# Reading a Nanobody Interface: Grease Ringed by Charge

How does a small protein hold a surface that is oily in the middle and charged around the edge? The oily part rewards side chains that shut out water, while the charged part rewards partners of opposite charge or matching polarity. A binder must satisfy both at once, and neighboring residues may need opposite chemistry.

The target is an Fe2OG dioxygenase domain-containing protein from bacteria, and the binder is a nanobody. Every structure and every binding effect described here was calculated; none was tested in a laboratory. Residues are numbered sequentially along each chain shown, not by an antibody scheme.

Target sequence: MASALSACGRGRSLAERLAEAEVFSRPPDQLIVHEYEPGQGISAHVDAPAFGSVIASLSLGSAVEVELRWRELRVQRLIAPGSLLILSGLARSRFTHAIPARKSDPLPEGGRQQRGRRVSLTFRTVTR

Starting nanobody: QVQLQESGGGSVQPGGSLTLSCAASGYISSDAVMGWFRQAPGKENEGVAAIDGRTGRITYADSVKGRFTISRDNAKDTVYLRMNSLKPEDTAIYYCASFQFVLSGGPPRDYWGQGTQVTVSS

Predicted complex (target, then binder):
């Protein structure tokens, strides 16, 4: 697959483009690549403070629902392939984020969308 | 630059009703989540209700379900919180906030109002 890793290796890197777009104040220096099969998720958490004030995750392949929670308040986003999820401010520091472990996600208009294989590219800054 | 302004707070007796308003003085992205948060004396901030501008989904804290209703008037860029059957434990400063989580143009920004006091006591 043509990946963001390929684009980062030869030209203006995706990390540099994120800084130019002001998503990060400087190019992020960590990239984590994860692959998910349908049914796999991530338990609710807040990323460790050592990874800076902004986290950005590029989704490829299949759509997935992300859930953000602050106590009992819940917000869901269906993250389309090719979209960038940015966690900053309260979304980074106060809301937990999770991907429910299930094989399909509810659609806003009703019904459900089946998950396929998904790849995420997560960019962070190490604050040390 | 967006500013959020709450209004409609005040004092009521237990069982009473109030409606809070939050007006935006500027553009709020259609992808934004608008919500109400509260801080009671000596307690941490807690989420009360939110409406997702992108999907129209609404969520409430369990402690207010069935008593509070969030709504949005898109024509006026105003979000409301109708509070019925108020209890002393609802006493707090209520804040309106706007959040954005998925990039649609530039970095997302959080906006918060100044807060409005709600007091429930006999």
């Amino acid at each position: 697959m043509a990946s963001a890793l390929s684009a980062c290796g030869r030209g203006r890197s995706l990390a540099e483009r994120l800084a130019e777009a002001e998503v990060f104040s400087r190019p992020p220096d960590q990239l984590i690549v994860h692959e998910y099969e349908p049914g796999q998720g991530i338990s609710a958490h807040v990323d460790a403070p050592a990874f800076g004030s902004v986290i950005a995750s590029l989704s490829l392949g299949s759509a997935v629902e992300v859930e953000l929670r602050w106590r009992e308040l819940r917000v869901q986003r269906l993250i389309a392939p090719g979209s960038l999820l940015i966690l900053s401010g309260l979304a980074r520091s106060r809301f937990t984020h999770a991907i429910p472990a299930r094989k399909s996600d509810p659609l806003p208009e009703g019904g459900r969308q089946q998950r396929g294989r998904r790849v995420s590219l997560t960019f962070r800054t190490v604050t040390r | 630059q967006v500013q959020l302004q709450e209004s409609g707070g005040g004092s009521v007796q237990p069982g009473g009703s109030l409606t809070l308003s939050c007006a935006a003085s500027g553009y709020i992205s259609s992808d934004a989540v608008m919500g109400w948060f509260r801080q009671a004396p000596g307690k941490e901030n807690e989420g009360v209700a939110a409406i997702d501008g992108r999907t129209g989904r609404i969520t409430y804290a369990d402690s207010v379900k069935g008593r509070f209703t969030i709504s949005r008037d898109n024509a006026k860029d105003t979000v409301y919180l109708r509070m019925n059957s108020l209890k002393p434990e609802d006493t707090a400063i209520y804040y309106c906030a706007s959040f954005q989580f998925v990039l649609s143009g530039g970095p997302p920004r959080d906006y918060w109002g100044q807060g409005t006091q709600v007091t429930v006591s006999s």

The target's oily surface includes Leu68, Trp70, Leu73, Val75, Ile86 and Leu90. Arg71, Arg74 and Arg77 bring positive charge, and Glu65 and Glu72 bring negative charge. In the starting model, the binder's Phe99 and Phe101 cover oily ground, while its Asp52 forms a salt bridge with Arg77. This design is the first baseline.

## CDR2 and CDR1 at the arginine-rich edge

Trial 1 asks about T59N, in CDR2. The binder's Thr59 rests against the target's Leu73 and Arg74 without a hydrogen bond. What happens when an amide replaces its small hydroxyl group?

Result: Predicted affinity is much higher, and T59N joins the baseline. Asn59 still lies against Arg74, and its side chain now hydrogen-bonds to that residue's backbone and to Gln76. The added polar contacts probably account for much of the gain.

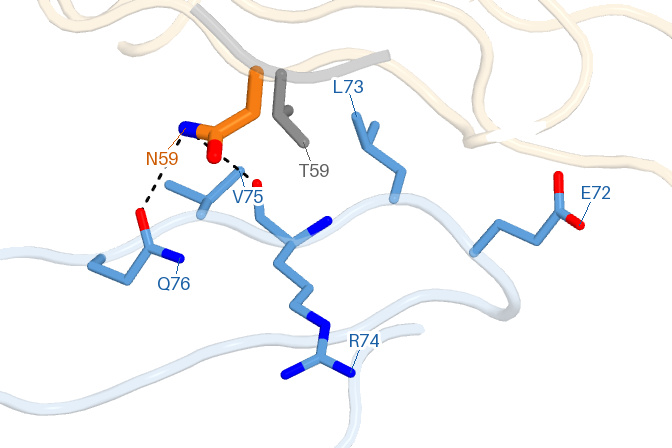
T59N beside target residues Glu72, Leu73, Arg74, Val75 and Gln76, with the old side chain in gray, the new one in orange and the target's residues in blue. The close-ups each come from a single predicted structure, whose polar contacts are dashed; the text counts only contacts that most of the models share.

Trial 2 turns to D31R, in CDR1. The binder's Asp31 makes a salt bridge with the target's Arg77, and its backbone also hydrogen-bonds to that residue. What does reversing the side chain's charge do?

Result: D31R is a poorer predicted binder, so the baseline stays as it was. The backbone hydrogen bond survives but the salt bridge is gone. Placing one positive charge near another is a likely cause, though contacts made by the binder's Phe101 and Asp110 shift too.

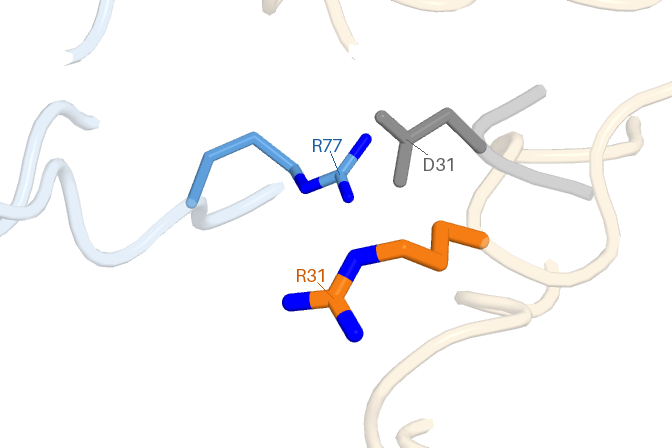
D31R beside the target's Arg77.

## From the middle of CDR3 to the floor of CDR2

Trial 3 tries V102T, in CDR3. The binder's Val102 makes only loose contact with the target's Arg77, Ile79, Leu84 and Ile86. Is a similarly sized side chain with a hydroxyl group a better or worse fit here?

Result: The modelled interface improves, and V102T is carried forward. Thr102 hydrogen-bonds to Arg77, a polar contact that valine's side chain cannot make, which may explain the gain. The binder's Glu46 also picks up a salt bridge with the target's Arg71, so the credit may be shared.

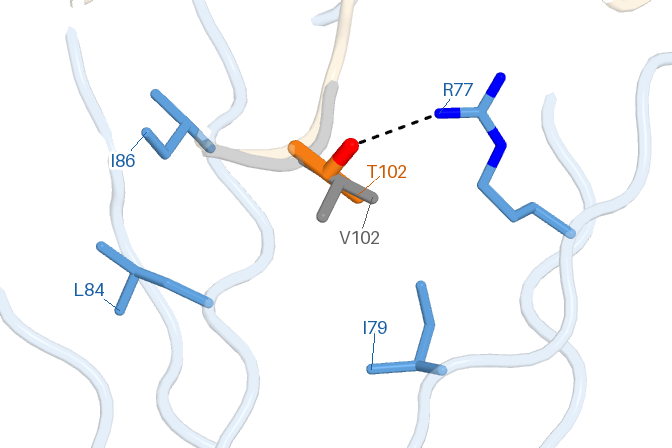
V102T beside target residues Arg77, Ile79, Leu84 and Ile86.

Trial 4 examines A50G, in CDR2. The binder's Ala50 places its single methyl group against the target's Leu73. How much can depend on a group that small?

Result: The substitution is predicted to be severely damaging, and the baseline is unchanged. The model cannot place this variant reliably, so there are no new contacts to interpret. Losing the methyl group's oily contact probably contributes, but seems a small change for so large an effect.

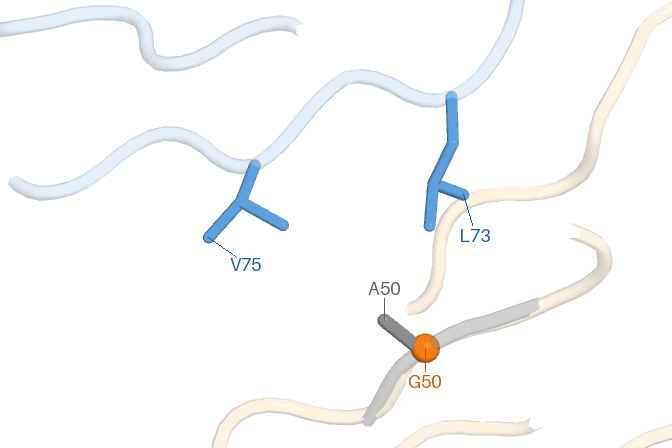
A50G near target residues Leu73 and Val75, with the variant laid onto the earlier design's pose.

## Along the CDR3 loop

Trial 5 concerns G106P. The binder's Gly106 has no lasting contact with the target. Can a substitution matter at a position that does not touch its partner?

Result: The predicted effect is positive, and G106P enters the baseline. Pro106 makes no lasting contact either, but the neighboring Leu103 and Pro107 both gain contact with the target's Val23. Proline is stiffer than glycine, though the contacts do not show whether that is the cause.

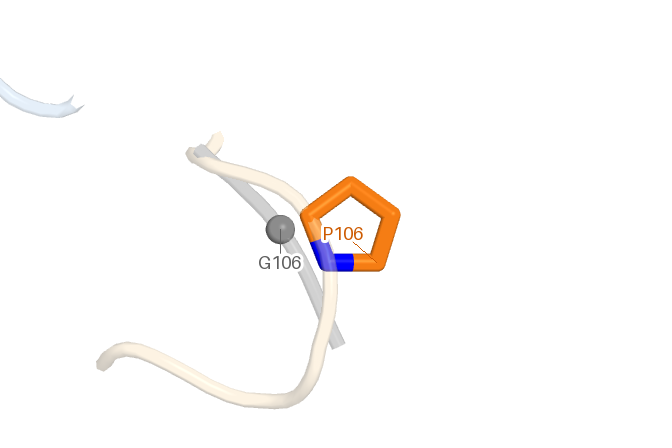
G106P in CDR3, where no target residue is close enough to be drawn.

Trial 6 replaces an aromatic ring with a small polar side chain: F99N. The binder's Phe99 lies against the target's Leu90 and Phe95. Can an amide do the ring's job?

Result: Predicted affinity is far lower, and the baseline stands. No trustworthy placement emerges for the variant, so its contacts cannot be compared. The likely problem is a smaller, polar group where an oily ring had been.

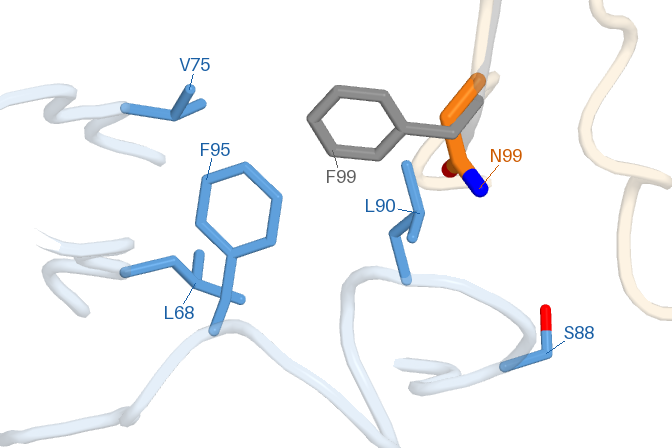
F99N near target residues Leu68, Val75, Ser88, Leu90 and Phe95.

## Between Arg74 and Ile86

Trial 7 returns to CDR2 with N59W. The baseline's Asn59 touches Arg74 and hydrogen-bonds to that residue's backbone and to Gln76. What if a large aromatic side chain takes over?

Result: N59W is predicted to be tolerated, with no clear change, so the baseline keeps Asn59. Trp59 spreads over Arg74, Val75 and Gln76 and keeps a hydrogen bond to Gln76, but loses the one to Arg74's backbone. Broader contact may offset that loss.

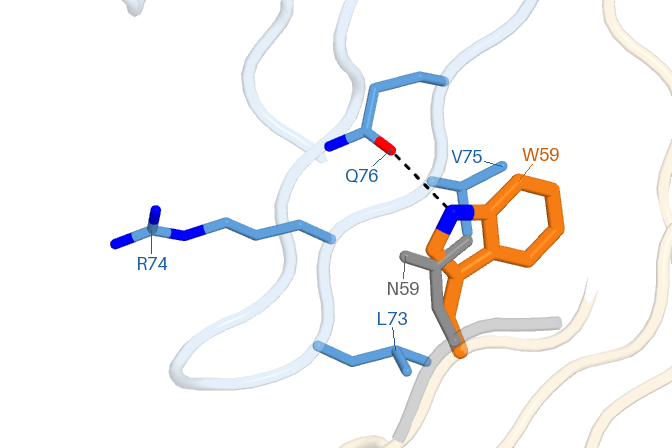
N59W beside target residues Leu73, Arg74, Val75 and Gln76.

Trial 8 is a subtle exchange in CDR3, L103I. The binder's Leu103 nestles against the target's Val23, Leu84 and Ile86, and its backbone pairs with that of Leu84. Are two oily side chains of equal size interchangeable here?

Result: The modelled interface deteriorates, and the baseline remains. Ile103 has only slight contact with Leu84 and Ile86, and the backbone pairing is lost. Since size and oiliness barely change, the side chain's shape is the likelier issue.

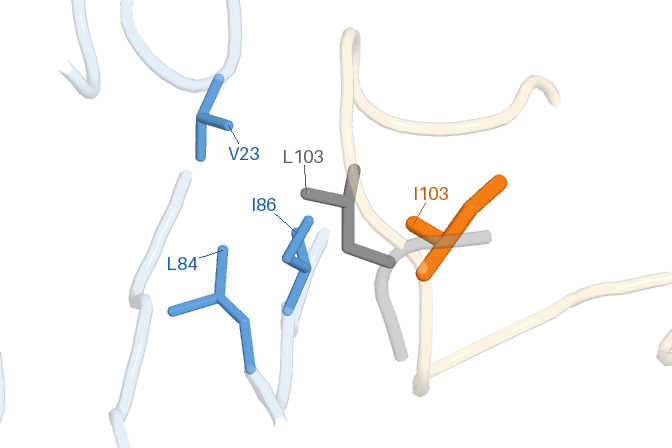
L103I beside target residues Val23, Leu84 and Ile86.

Trial 9 tests P108L, also in CDR3. The binder's Pro108 sits against the target's Ile86. Would a longer, flexible oily side chain hold that contact?

Result: P108L is a poorer predicted binder and is not kept. Leu108 has no lasting target contact, and Leu103 loses its hold on Val23. Oiliness alone apparently does not replace proline here.

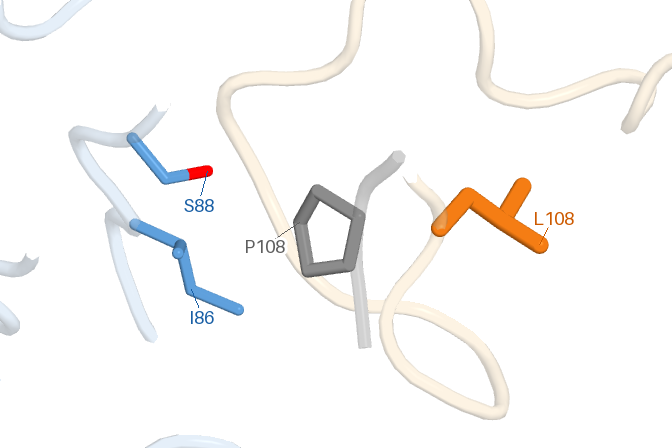
P108L near target residues Ile86 and Ser88.

Trial 10 asks about T102F. The baseline's Thr102 hydrogen-bonds to the target's Arg77. Could a broad aromatic ring make better use of the spot?

Result: The predicted effect is negative, and the baseline keeps Thr102. Phe102 covers Arg77, Ile79, Ser83 and Leu85, yet the hydrogen bond disappears. The extra contact seems not to repay the lost polar one, or the contacts lost elsewhere by the binder's Phe37 and Asn45.

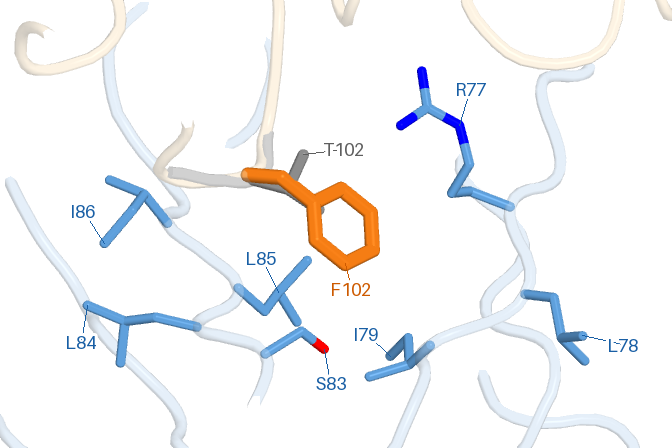
T102F beside target residues Arg77, Leu78, Ile79, Ser83, Leu84, Leu85 and Ile86.

Trial 11 tries N59D. Asn59 still hydrogen-bonds to Arg74's backbone and to Gln76. What changes when the neutral amide becomes a negatively charged acid of similar size?

Result: Predicted affinity is about the same, so the baseline does not move. Asp59 keeps the bond to Arg74's backbone but loses the one to Gln76. Meanwhile, the binder's Arg57 gains a hydrogen bond to Gln76's backbone, which may compensate.

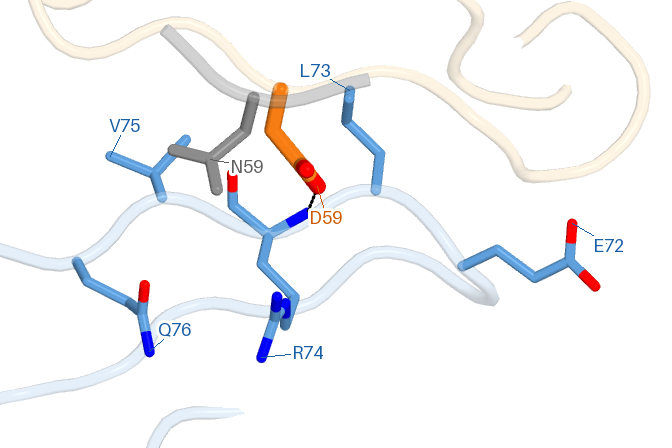
N59D beside target residues Glu72, Leu73, Arg74, Val75 and Gln76.

Trial 12 puts a branched oily residue at another CDR3 position: P108I. Pro108 still rests on the target's Ile86. Does isoleucine suit this place?

Result: The substitution is predicted to be severely damaging, and the baseline holds. Ile108 keeps no lasting target contact, Leu103 again loses Val23, and Asp110 no longer lies against Leu90. As an oily side chain is still present, a poor fit of shape is the likelier explanation.

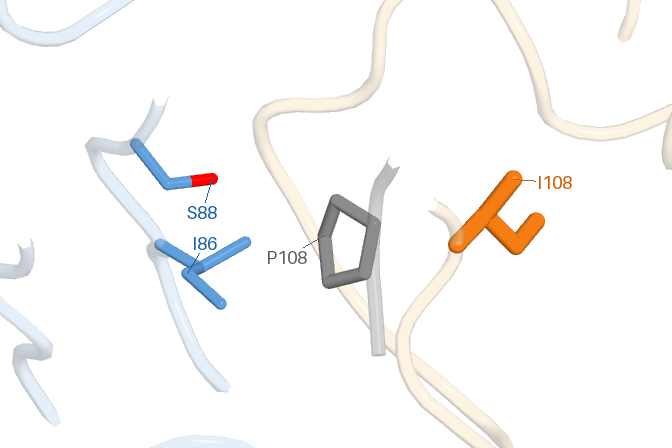
P108I near target residues Ile86 and Ser88.

## Around Leu90 and the oily center

Trial 13 examines D110Y, near the end of CDR3. The binder's Asp110 touches the target's Gly89 and Leu90, and its side chain hydrogen-bonds to Leu90's backbone. Can a bulky aromatic residue with a hydroxyl group stand in?

Result: D110Y is a far poorer predicted binder, and the baseline is unchanged. The model offers no dependable placement, so the fate of the old contacts is unclear. Tyrosine's much greater size is a plausible obstacle.

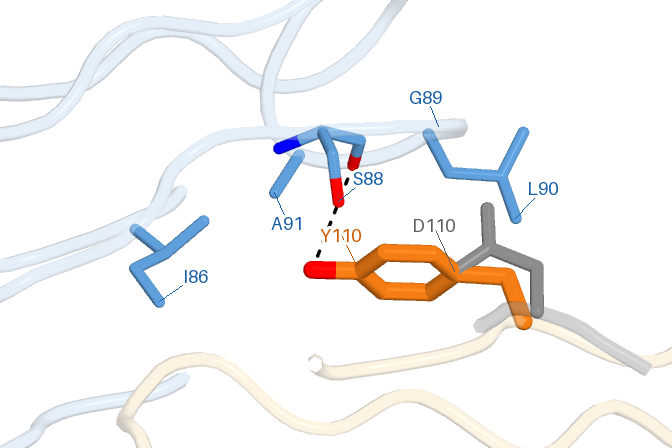
D110Y near target residues Ile86, Ser88, Gly89, Leu90 and Ala91.

Trial 14 moves to the oily center with F101Q. The binder's Phe101 covers the target's Leu68, Val75 and Arg77, while its backbone pairs with that of Ile86. What if a polar amide replaces the ring?

Result: The modelled interface deteriorates sharply, and Phe101 stays in the baseline. Gln101 touches only Arg77, and the backbone pairing is lost. A polar side chain probably cannot replace the ring's oily contacts; the binder's Asp31 also loses its salt bridge with Arg77.

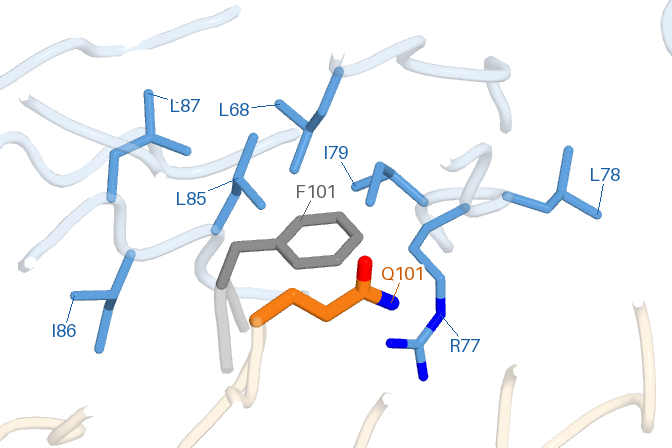
F101Q beside target residues Leu68, Arg77, Leu78, Ile79, Leu85, Ile86 and Leu87.

Trial 15 revisits the other ring with F99R. Phe99 still sits against the target's Leu90 and Phe95. Could a long, positively charged side chain work there?

Result: Predicted affinity is far lower, and the baseline stays put. Once more, the variant has no reliable placement. A charge facing oily Leu90 and Phe95 is the probable difficulty.

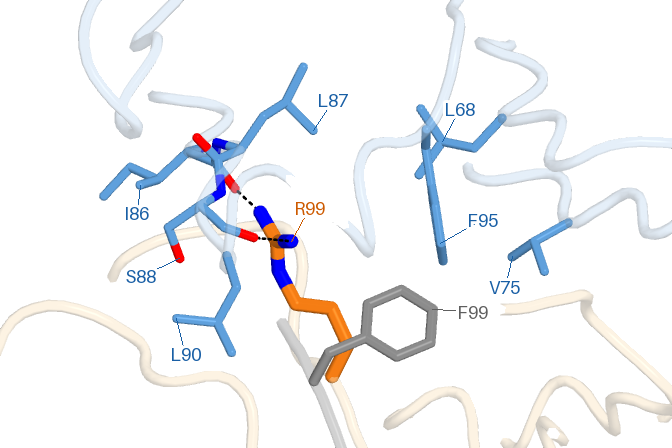
F99R near target residues Leu68, Val75, Ile86, Leu87, Ser88, Leu90 and Phe95.

Trial 16 considers D110E. Asp110 touches Gly89 and Leu90 and hydrogen-bonds to Leu90's backbone. Glutamate carries the same charge on a longer side chain; does the extra length matter?

Result: D110E is predicted to be damaging, though not drastically, and the baseline remains. Glu110 keeps the old contacts and adds a hydrogen bond to Ala91's backbone. However, Thr102 loses its bond to Arg77 and Leu103 its backbone pairing with Leu84, so the extra length may disturb the neighboring fit.

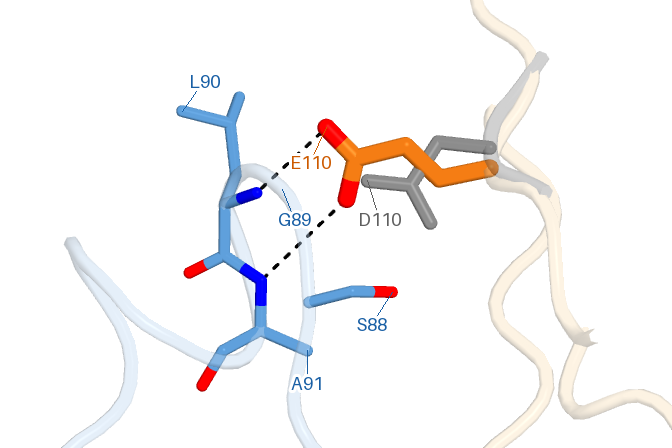
D110E beside target residues Ser88, Gly89, Leu90 and Ala91.

## The assembled interface

The best design carries T59N, V102T and G106P, and its predicted affinity is much higher than that of the starting nanobody.

Final design: QVQLQESGGGSVQPGGSLTLSCAASGYISSDAVMGWFRQAPGKENEGVAAIDGRTGRINYADSVKGRFTISRDNAKDTVYLRMNSLKPEDTAIYYCASFQFTLSGPPPRDYWGQGTQVTVSS

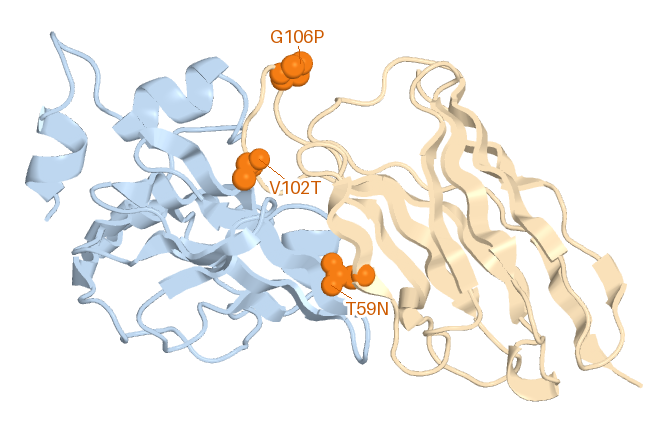
The whole final complex, with the target in pale blue, the binder in pale orange and the side chains that differ from the start as orange spheres.

## What this target wants from a binder

The predictions favor oily aromatic rings at binder positions 99 and 101, facing Leu90, Phe95, Leu68 and Val75. Polar replacements fail badly at both, although other oily residues remain untried. Position 50 favors alanine's small methyl group over glycine.

Near Arg77, the predictions favor an acid at position 31 and a small hydroxyl-bearing side chain at 102. Avoid a positive charge at 31, and do not assume that a larger ring at 102 will help. Position 59 is more forgiving: asparagine, aspartate and tryptophan perform alike, and each makes a side-chain hydrogen bond that the original threonine lacked.

Shape matters along the rest of CDR3. Leucine is favored over isoleucine at 103, and proline over leucine or isoleucine at 108. Proline also helps at 106, for reasons the contacts leave open. At 110, aspartate is favored over both longer glutamate and bulky tyrosine. The broad lesson is to keep the center oily, answer Arg77 with acidic or polar groups, and avoid judging a substitution by its own contacts alone, because its neighbors may move too.